Shaping a minibinder against a YceI-like protein

The target was a lipid/polyisoprenoid-binding YceI-like domain-containing protein from Pseudoalteromonas, possibly a single domain of the full protein.

Target sequence: MLKPLLFSVLGLSAQFAQAWQLDAAHSDVSFTSIKAGSVAENHHFKQLSGTINPAGELDLRLDLSSIESLIPIRNERMQKMLFDVAKFPEAKITANVSQHLKALKPGVQIIRQVPVTLSLHGQVATLNVDLVVNKGAQQLQVTPLRAVLINSRDFGLDSGIEALRKVAGLNTIATAVPVTFNLVFSE

The binder was a helical miniprotein of 69 residues.

Starting sequence: SLEAKYRRYAAGMTENQLRLAHSSAFDELMGYLRKGMEGNPEAREEIRILRILVKVLFERIKEVERAQQ

Predicted complex (target, then binder):
């Protein structure tokens, strides 16, 4: 009974703005760990969620306990020693993309210098990212134009990386971290 | 058991994932052994866990290879 009244009001409002939901099953966020000078391994997060609300506010969340390296003991080490997931269970990405969405046309477009805010490990930083966006009738597909470079020092992660390096018996683990993603949003 | 858990984990991997995981786990294990860390109490448990994982991954790779013949 309440839904018919809500749809009547929303029907008029929905003609001007729509929320977007992350399609987690077709989305991925990954990063590259470089160890021992030159050995690169990709890791990803198995649990993602996100929305873009009618005001154009992106809220994307990564469950850090969902980290996947294909090595179970390494997943556990990263959860406890790197991310400290008991204290900081998620990474959060926010942005206001209202103007970008208003300018968006069907098909493939490059959108440059989009400011996004990353909250990770109790630290917050703003990044400017170049994006490739493919707008379909009922979906957006978003990838970076090039790898997004994160410095672990900016997020207080150096001590966790050093602890991981020691446990693994490695001479080095890189603190510059390339990130890539494929994000699909459905209307 | 830990071995049984790792076998279930490996059963969900593609052949490429198995080979990458095996290579990575083997390199980590060899890193401990080359540094002679068997006597370090913290490294001893990690070495034990890695030996089990390397074994499980190797055996799964062999199963997959045989199934492709």
């Amino acid at each position: 009974m309440l839904k018919p009244l809500l749809f009547s009001v929303l029907g008029l409002s929905a003609q001007f703005a729509q929320a977007w939901q992350l399609d987690a099953a077709h989305s991925d966020v990954s990063f590259t760990s470089i160890k021992a000078g030159s050995v690169a391994e990709n890791h990803h997060f198995k649990q993602l969620s996100g929305t873009i609300n009618p005001a154009g506010e992106l809220d994307l969340r990564l469950d850090l306990s969902s980290i996947e390296s294909l090595i179970p003991i390494r997943n556990e080490r990263m959860q406890k020693m790197l991310f400290d997931v008991a204290k900081f269970p998620e990474a959060k990405i926010t942005a206001n993309v209202s103007q970008h969405l208003k300018a968006l046309k069907p098909g493939v477009q490059i959108i440059r210098q989009v400011p996004v805010t990353l909250s990770l490990h109790g630290q917050v930083a703003t990044l400017n990212v170049d994006l490739v966006v493919n707008k379909g009738a009922q979906q957006l597909q978003v990838t970076p134009l090039r790898a997004v470079l994160i410095n672990s020092r900016d997020f207080g992660l150096d001590s966790g990386i050093e602890a991981l390096r020691k446990v693994a018996g490695l001479n080095t683990i890189a603190t510059a971290v390339p990130v890539t993603f494929n994000l699909v949003f459905s209307e | 058991s830990l071995e049984a858990k790792y076998r279930r984990y490996a059963a969900g991997m593609t052949e490429n994932q198995l080979r990458l995981a095996h290579s990575s786990a083997f390199d980590e294990l060899m890193g401990y052994l080359r540094k002679g860390m068997e006597g370090n109490p913290e490294a001893r448990e990690e070495i034990r866990i890695l030996r089990i994982l390397v074994k499980v991954l190797f055996e799964r790779i062999k199963e997959v290879e045989r199934a492709q013949q």

The site on the target centred on a loop carrying Glu68, Leu70 and Ile71 and the helical stretch from Pro72 to Arg77. It also took in the target's strand residues Lys35 and Glu41 and its Val167 to Gly169 segment. All structures and effects on binding described here are a model's predictions, and none was measured. Each round mutated the baseline, the best binder so far, and was judged against it.

Round 1 introduced p.Tyr9Arg + p.Leu53Ile and scored far below the baseline, with no reliable predicted pose. In binder helix 1, Tyr9 had hydrogen-bonded to target Glu68 and Asn75 and lain against Leu70 and Pro72. In helix 3, Leu53 had covered target Ile71 and Pro72. Trading a ring for a flexible cation, or moving a branch closer to the backbone, could have spoiled this nonpolar fit.

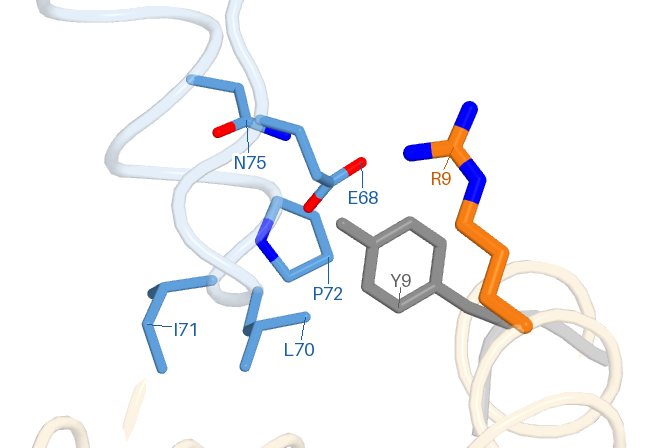
The p.Tyr9Arg variant is laid onto the baseline pose near target Glu68, Leu70, Pro72 and Asn75, with the old side chain gray, the new one orange and target residues blue. Here and below, any dashes link polar atoms that lie close in one sampled model; the description keeps to bonds found in a majority of the models.

Round 2, p.Glu28Arg + p.Ile49Val, came out far behind in the prediction, and the binder could not be placed with confidence. Glu28, in binder helix 2, had formed salt bridges with target Arg74 and Arg77, which an arginine would probably repel. Valine also offered less surface to target Ile73 than the binder's Ile49 had.

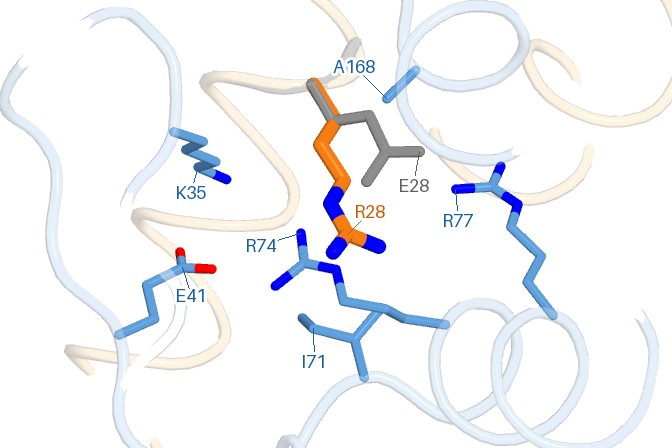
The p.Glu28Arg variant is laid onto the baseline pose near target Ile71, Arg74 and Arg77.

For p.Ala25Lys + p.Glu46Gln in round 3, the predicted effect was strongly negative, leaving no dependable complex. Ala25 in binder helix 2 had only grazed target Ile71, and a long cation may have fitted poorly there. Glu46 in helix 3 had rested against target Ile73 and Val167 and paired with Arg77, a salt bridge that neutral glutamine cannot make.

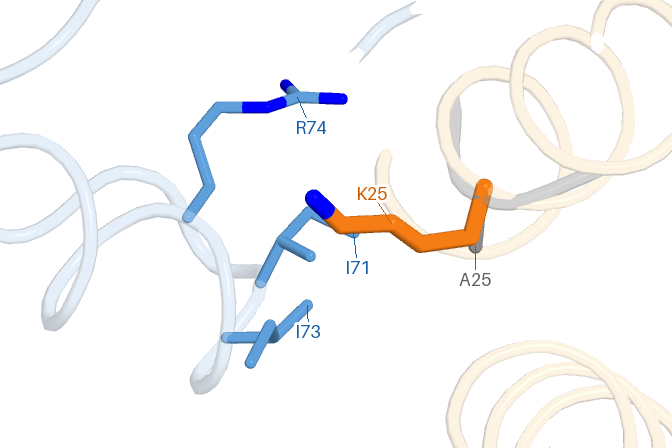
The p.Ala25Lys variant is laid onto the baseline pose near target Ile71, Ile73 and Arg74.

In round 4, p.Gln17Arg + p.Ser24Gly scored far below the baseline and the modelled pose became uncertain. Both positions lay in binder helix 2, where Gln17 had touched target Leu70, while Ser24 had met Ile71 and hydrogen-bonded to Glu41 and Arg74. Glycine lacks the hydroxyl and tends to loosen helices, though the added charge at 17 may also have mattered.

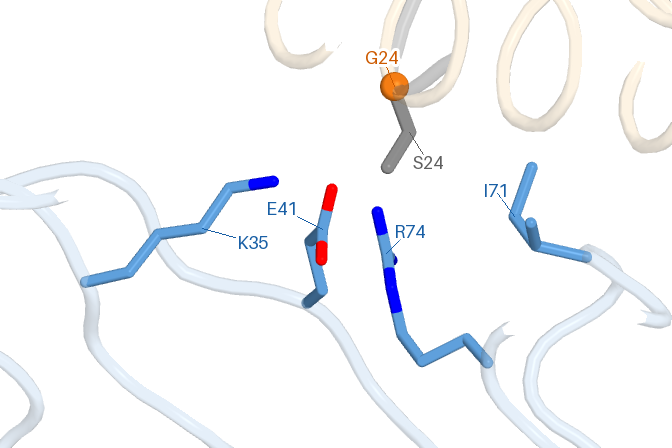
The p.Ser24Gly variant is laid onto the baseline pose near target Glu41, Ile71 and Arg74.

Round 5 brought p.His22Tyr + p.Glu28Met, which came out ahead in the prediction and became the baseline. Binder position 22, in helix 2, had no consistent target contact before or after. Met28 gave up both salt bridges and settled against target Ile71, while binder Tyr32 lost its packing on Val167. Nonpolar contact may have outweighed ion pairs that compete with water, although an indirect contribution from Tyr22 could not be excluded.

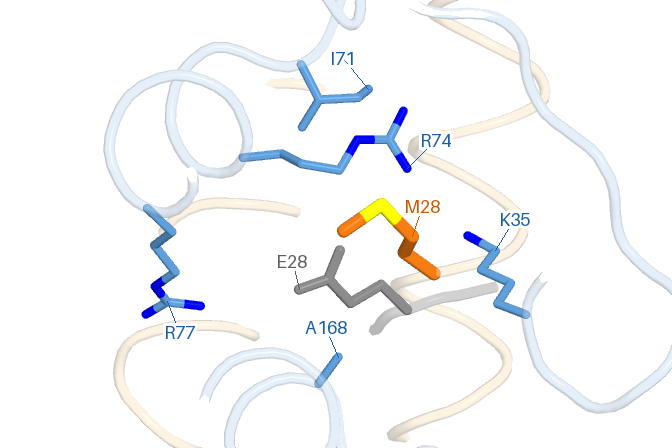
The p.Glu28Met mutation is shown with target Ile71, Arg74 and Arg77.

The predicted effect of p.Ala25Ser + p.Leu53Pro in round 6 was strongly negative, and no trustworthy pose emerged. Proline probably disrupted binder helix 3 where leucine had covered target Ile71 and Pro72. Serine also brought a polar group to the edge of Ile71.

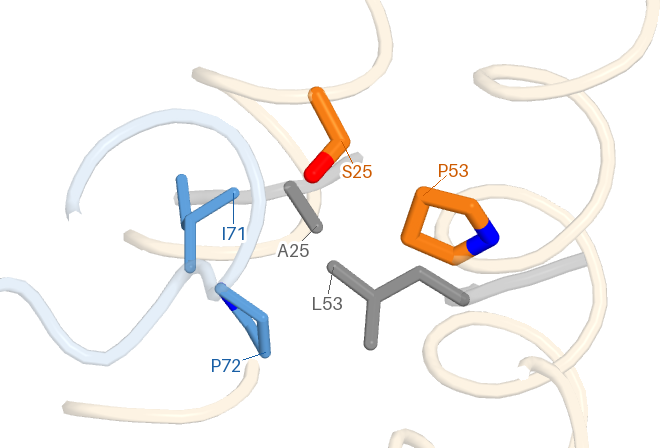
The p.Leu53Pro and p.Ala25Ser mutations are shown with target Ile71 and Pro72.

With p.Lys35Glu + p.Glu46His, round 7 scored below the baseline. Binder Lys35, in helix 2, had hydrogen-bonded to the backbone of target Gly169, whereas glutamate found no lasting partner. His46 packed against and hydrogen-bonded to both target Arg77 and Val167, the latter through its backbone, but the salt bridge was gone. The new contacts apparently did not repay the losses.

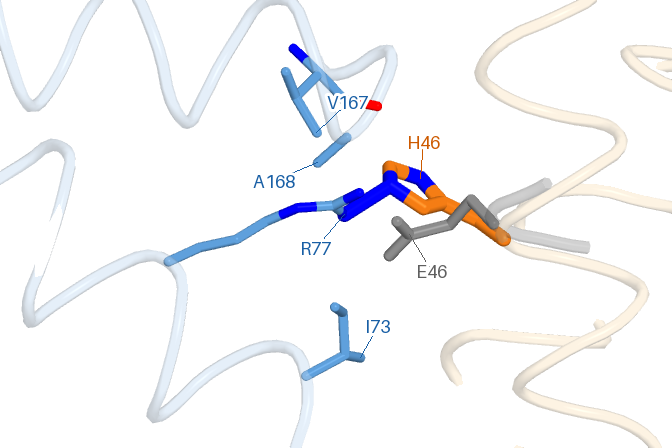
The p.Glu46His mutation is shown with target Ile73, Arg77 and Val167.

Round 8, p.Tyr9Met + p.Ser24Val, fell far behind in the prediction and yielded no convincing complex. Methionine kept binder position 9 hydrophobic but offered no flat ring to target Leu70 and Pro72. Valine could not reproduce the serine's hydrogen bonds to target Glu41 and Arg74. Either change might have been responsible.

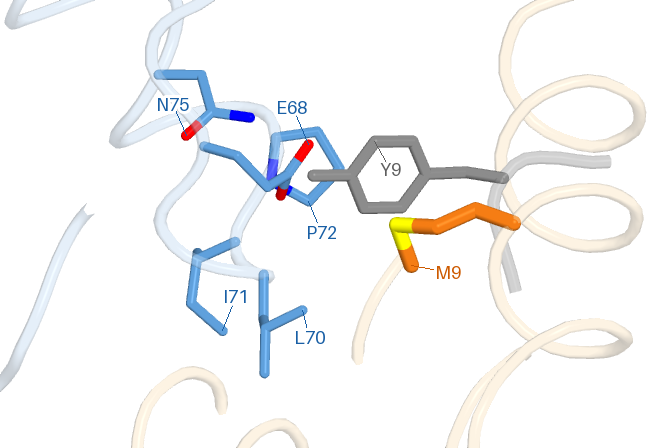
The p.Tyr9Met mutation is shown with target Glu68, Leu70, Pro72 and Asn75.

In round 9, p.Tyr9Asp + p.Lys35Leu had a large negative predicted effect, with the binder's placement unresolved. Aspartate put a short, charged group where the ring had lain, presumably unwelcome beside target Leu70 and the acidic Glu68. Leucine removed the amine available to the backbone of target Gly169.

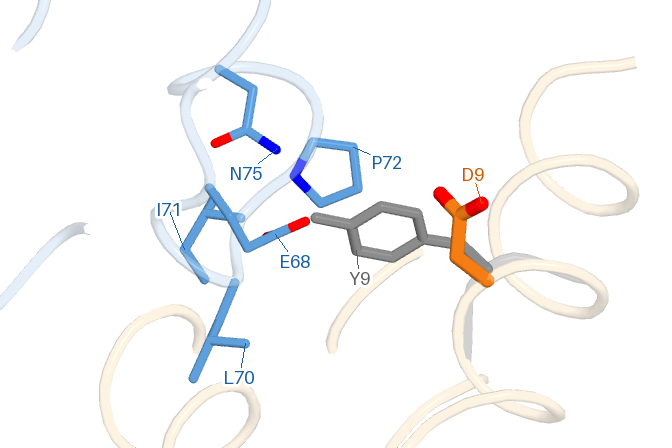
The p.Tyr9Asp variant is laid onto the baseline pose near target Glu68, Leu70, Pro72 and Asn75.

Round 10 combined p.Arg19Leu + p.Glu46Ala and scored far below the baseline, again without a credible pose. Arg19 in binder helix 2 had made no regular target contact. Losing the salt bridge from Glu46 to target Arg77 was therefore the more direct explanation, though an effect of Leu19 on the binder's fold remained possible.

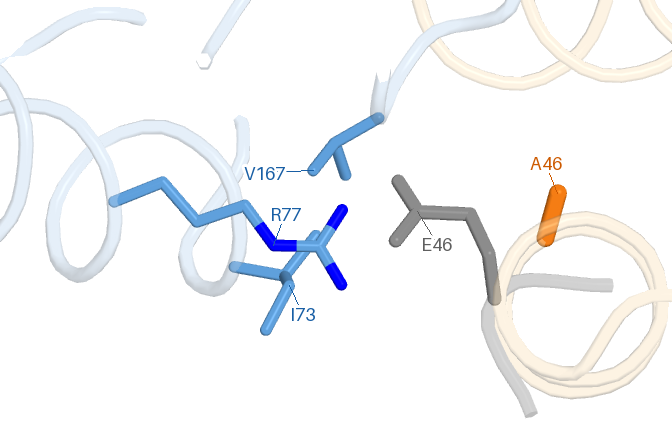
The p.Glu46Ala variant is laid onto the baseline pose near target Ile73, Arg77 and Val167.

The pair p.Met13Val + p.Ala21Phe came out far behind in the prediction for round 11, and no pose could be trusted. Met13, in a binder loop, and Ala21, in helix 2, had both touched target Leu70. Valine may have fallen short of it, and phenylalanine may have crowded a space that suited a methyl group.

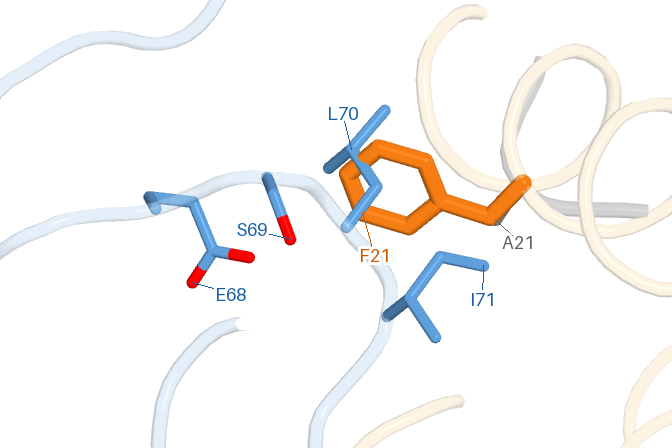
The p.Ala21Phe variant is laid onto the baseline pose near target Glu68, Ser69, Leu70 and Ile71.

For round 12, p.Tyr9Leu + p.Ser24Asp, the predicted effect was strongly negative and the binding geometry unclear. Leucine was another nonaromatic replacement facing target Leu70 and Pro72. Aspartate placed a negative charge where serine had hydrogen-bonded to target Glu41, so repulsion was plausible despite the nearby Arg74.

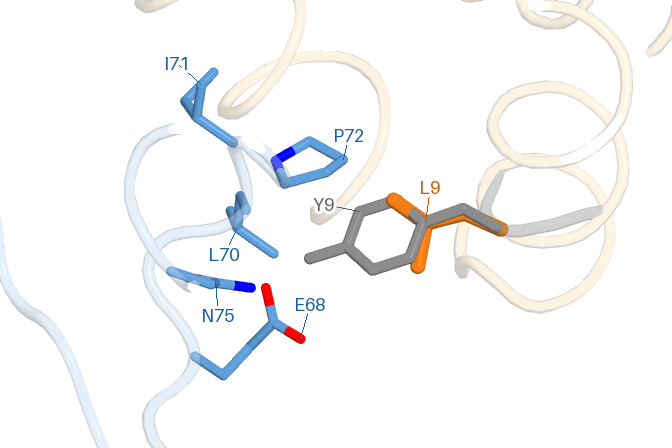
The p.Tyr9Leu variant is laid onto the baseline pose near target Glu68, Leu70, Pro72 and Asn75.

Round 13 introduced p.Tyr9Phe + p.Leu53Phe, which scored above the baseline and replaced it. Binder Phe9 lost the hydrogen bonds to target Glu68 and Asn75 but packed against Glu68, Leu70 and Pro72, suggesting that the ring mattered more than the hydroxyl. Phe53 met target Ile71 and Pro72 as leucine had, with a broader face. Contact with Ile71 also shifted from binder Ser24 to Ala25.

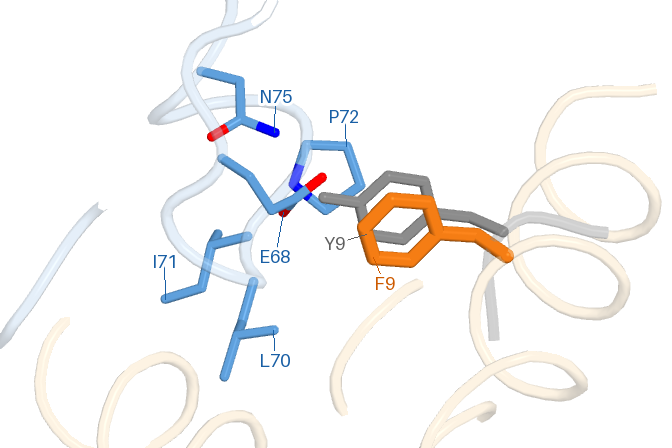
The p.Tyr9Phe mutation is shown with target Glu68, Leu70, Pro72 and Asn75.

In round 14, p.Glu46Gln + p.Phe53Leu came out behind in the prediction. The binder's salt bridge to target Arg77 became a hydrogen bond. Leu53 still touched target Ile71 and Pro72, and the neighbouring Ile71 contact returned from binder Ala25 to Ser24. The lost charge, the smaller side chain or both could explain the decline.

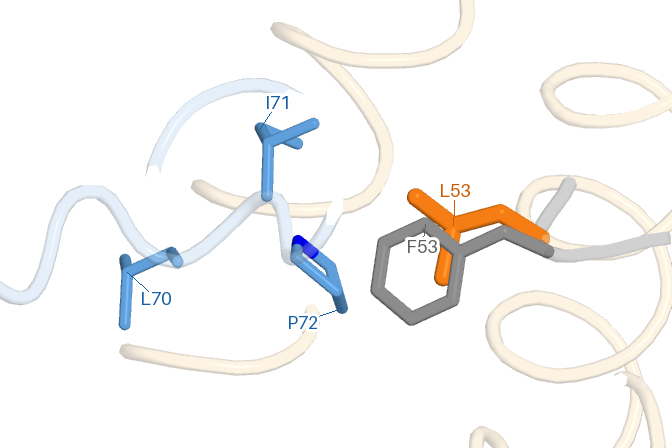
The p.Phe53Leu mutation is shown with target Leu70, Ile71 and Pro72.

Round 15, p.Ile49Trp + p.Leu50Val, had a positive predicted effect and was kept. In binder helix 3, Trp49 reached both target Ile71 and Ile73, where isoleucine had met only Ile73. Leu50 had brushed those residues, and Val50 made no persistent contact, perhaps leaving room for the indole. Binder Met28 gained packing against target Arg74, while Ala25 lost its contact with Ile71.

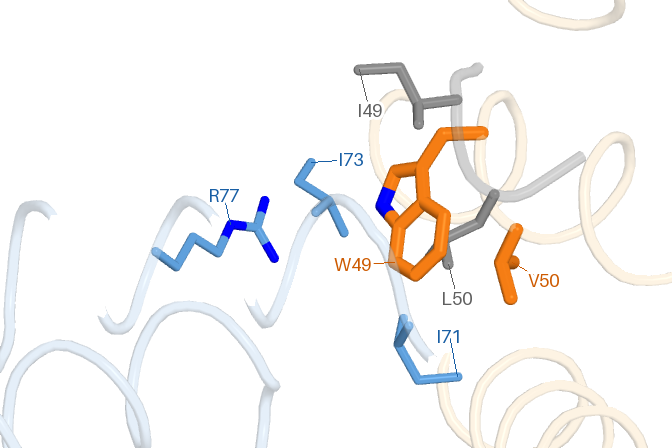
The p.Ile49Trp and p.Leu50Val mutations are shown with target Ile71, Ile73 and Arg77.

The best design overall carried p.Tyr9Phe + p.His22Tyr + p.Glu28Met + p.Ile49Trp + p.Leu50Val + p.Leu53Phe. It scored far above the starting binder, and its interface was predicted with confidence.

Final sequence: SLEAKYRRFAAGMTENQLRLAYSSAFDMLMGYLRKGMEGNPEAREEIRWVRIFVKVLFERIKEVERAQQ

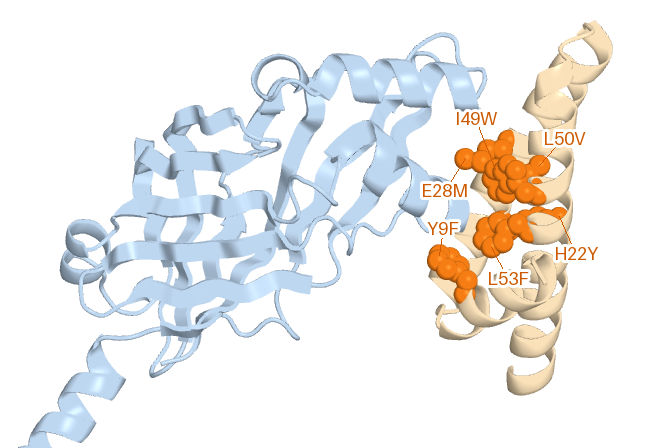
The whole final complex is shown with the target pale blue, the binder pale orange and the side chains that differ from the start as orange spheres.

Because mutations always came in pairs, preferences at single positions remained inferences. The predictions favored broad nonpolar coverage of target Leu70 to Ile73: aromatic rings at binder positions 9, 49 and 53, and methionine at 28. Binder Tyr6 added contact with target Pro72, and Met13, Gln17 and Leu20 surrounded Leu70. Around this patch, the predictions favored keeping binder Ser24 for target Glu41, Glu46 for Arg77 and Lys35 beside Gly169. In the final model, binder Lys5 also paired with target Glu76, and Tyr32 rested on Ala168. They disfavored designs with a nonaromatic residue at binder position 9, bulk at 21, a positive charge at 25 or 28, proline in helix 3, or the loss of Ser24 or Glu46.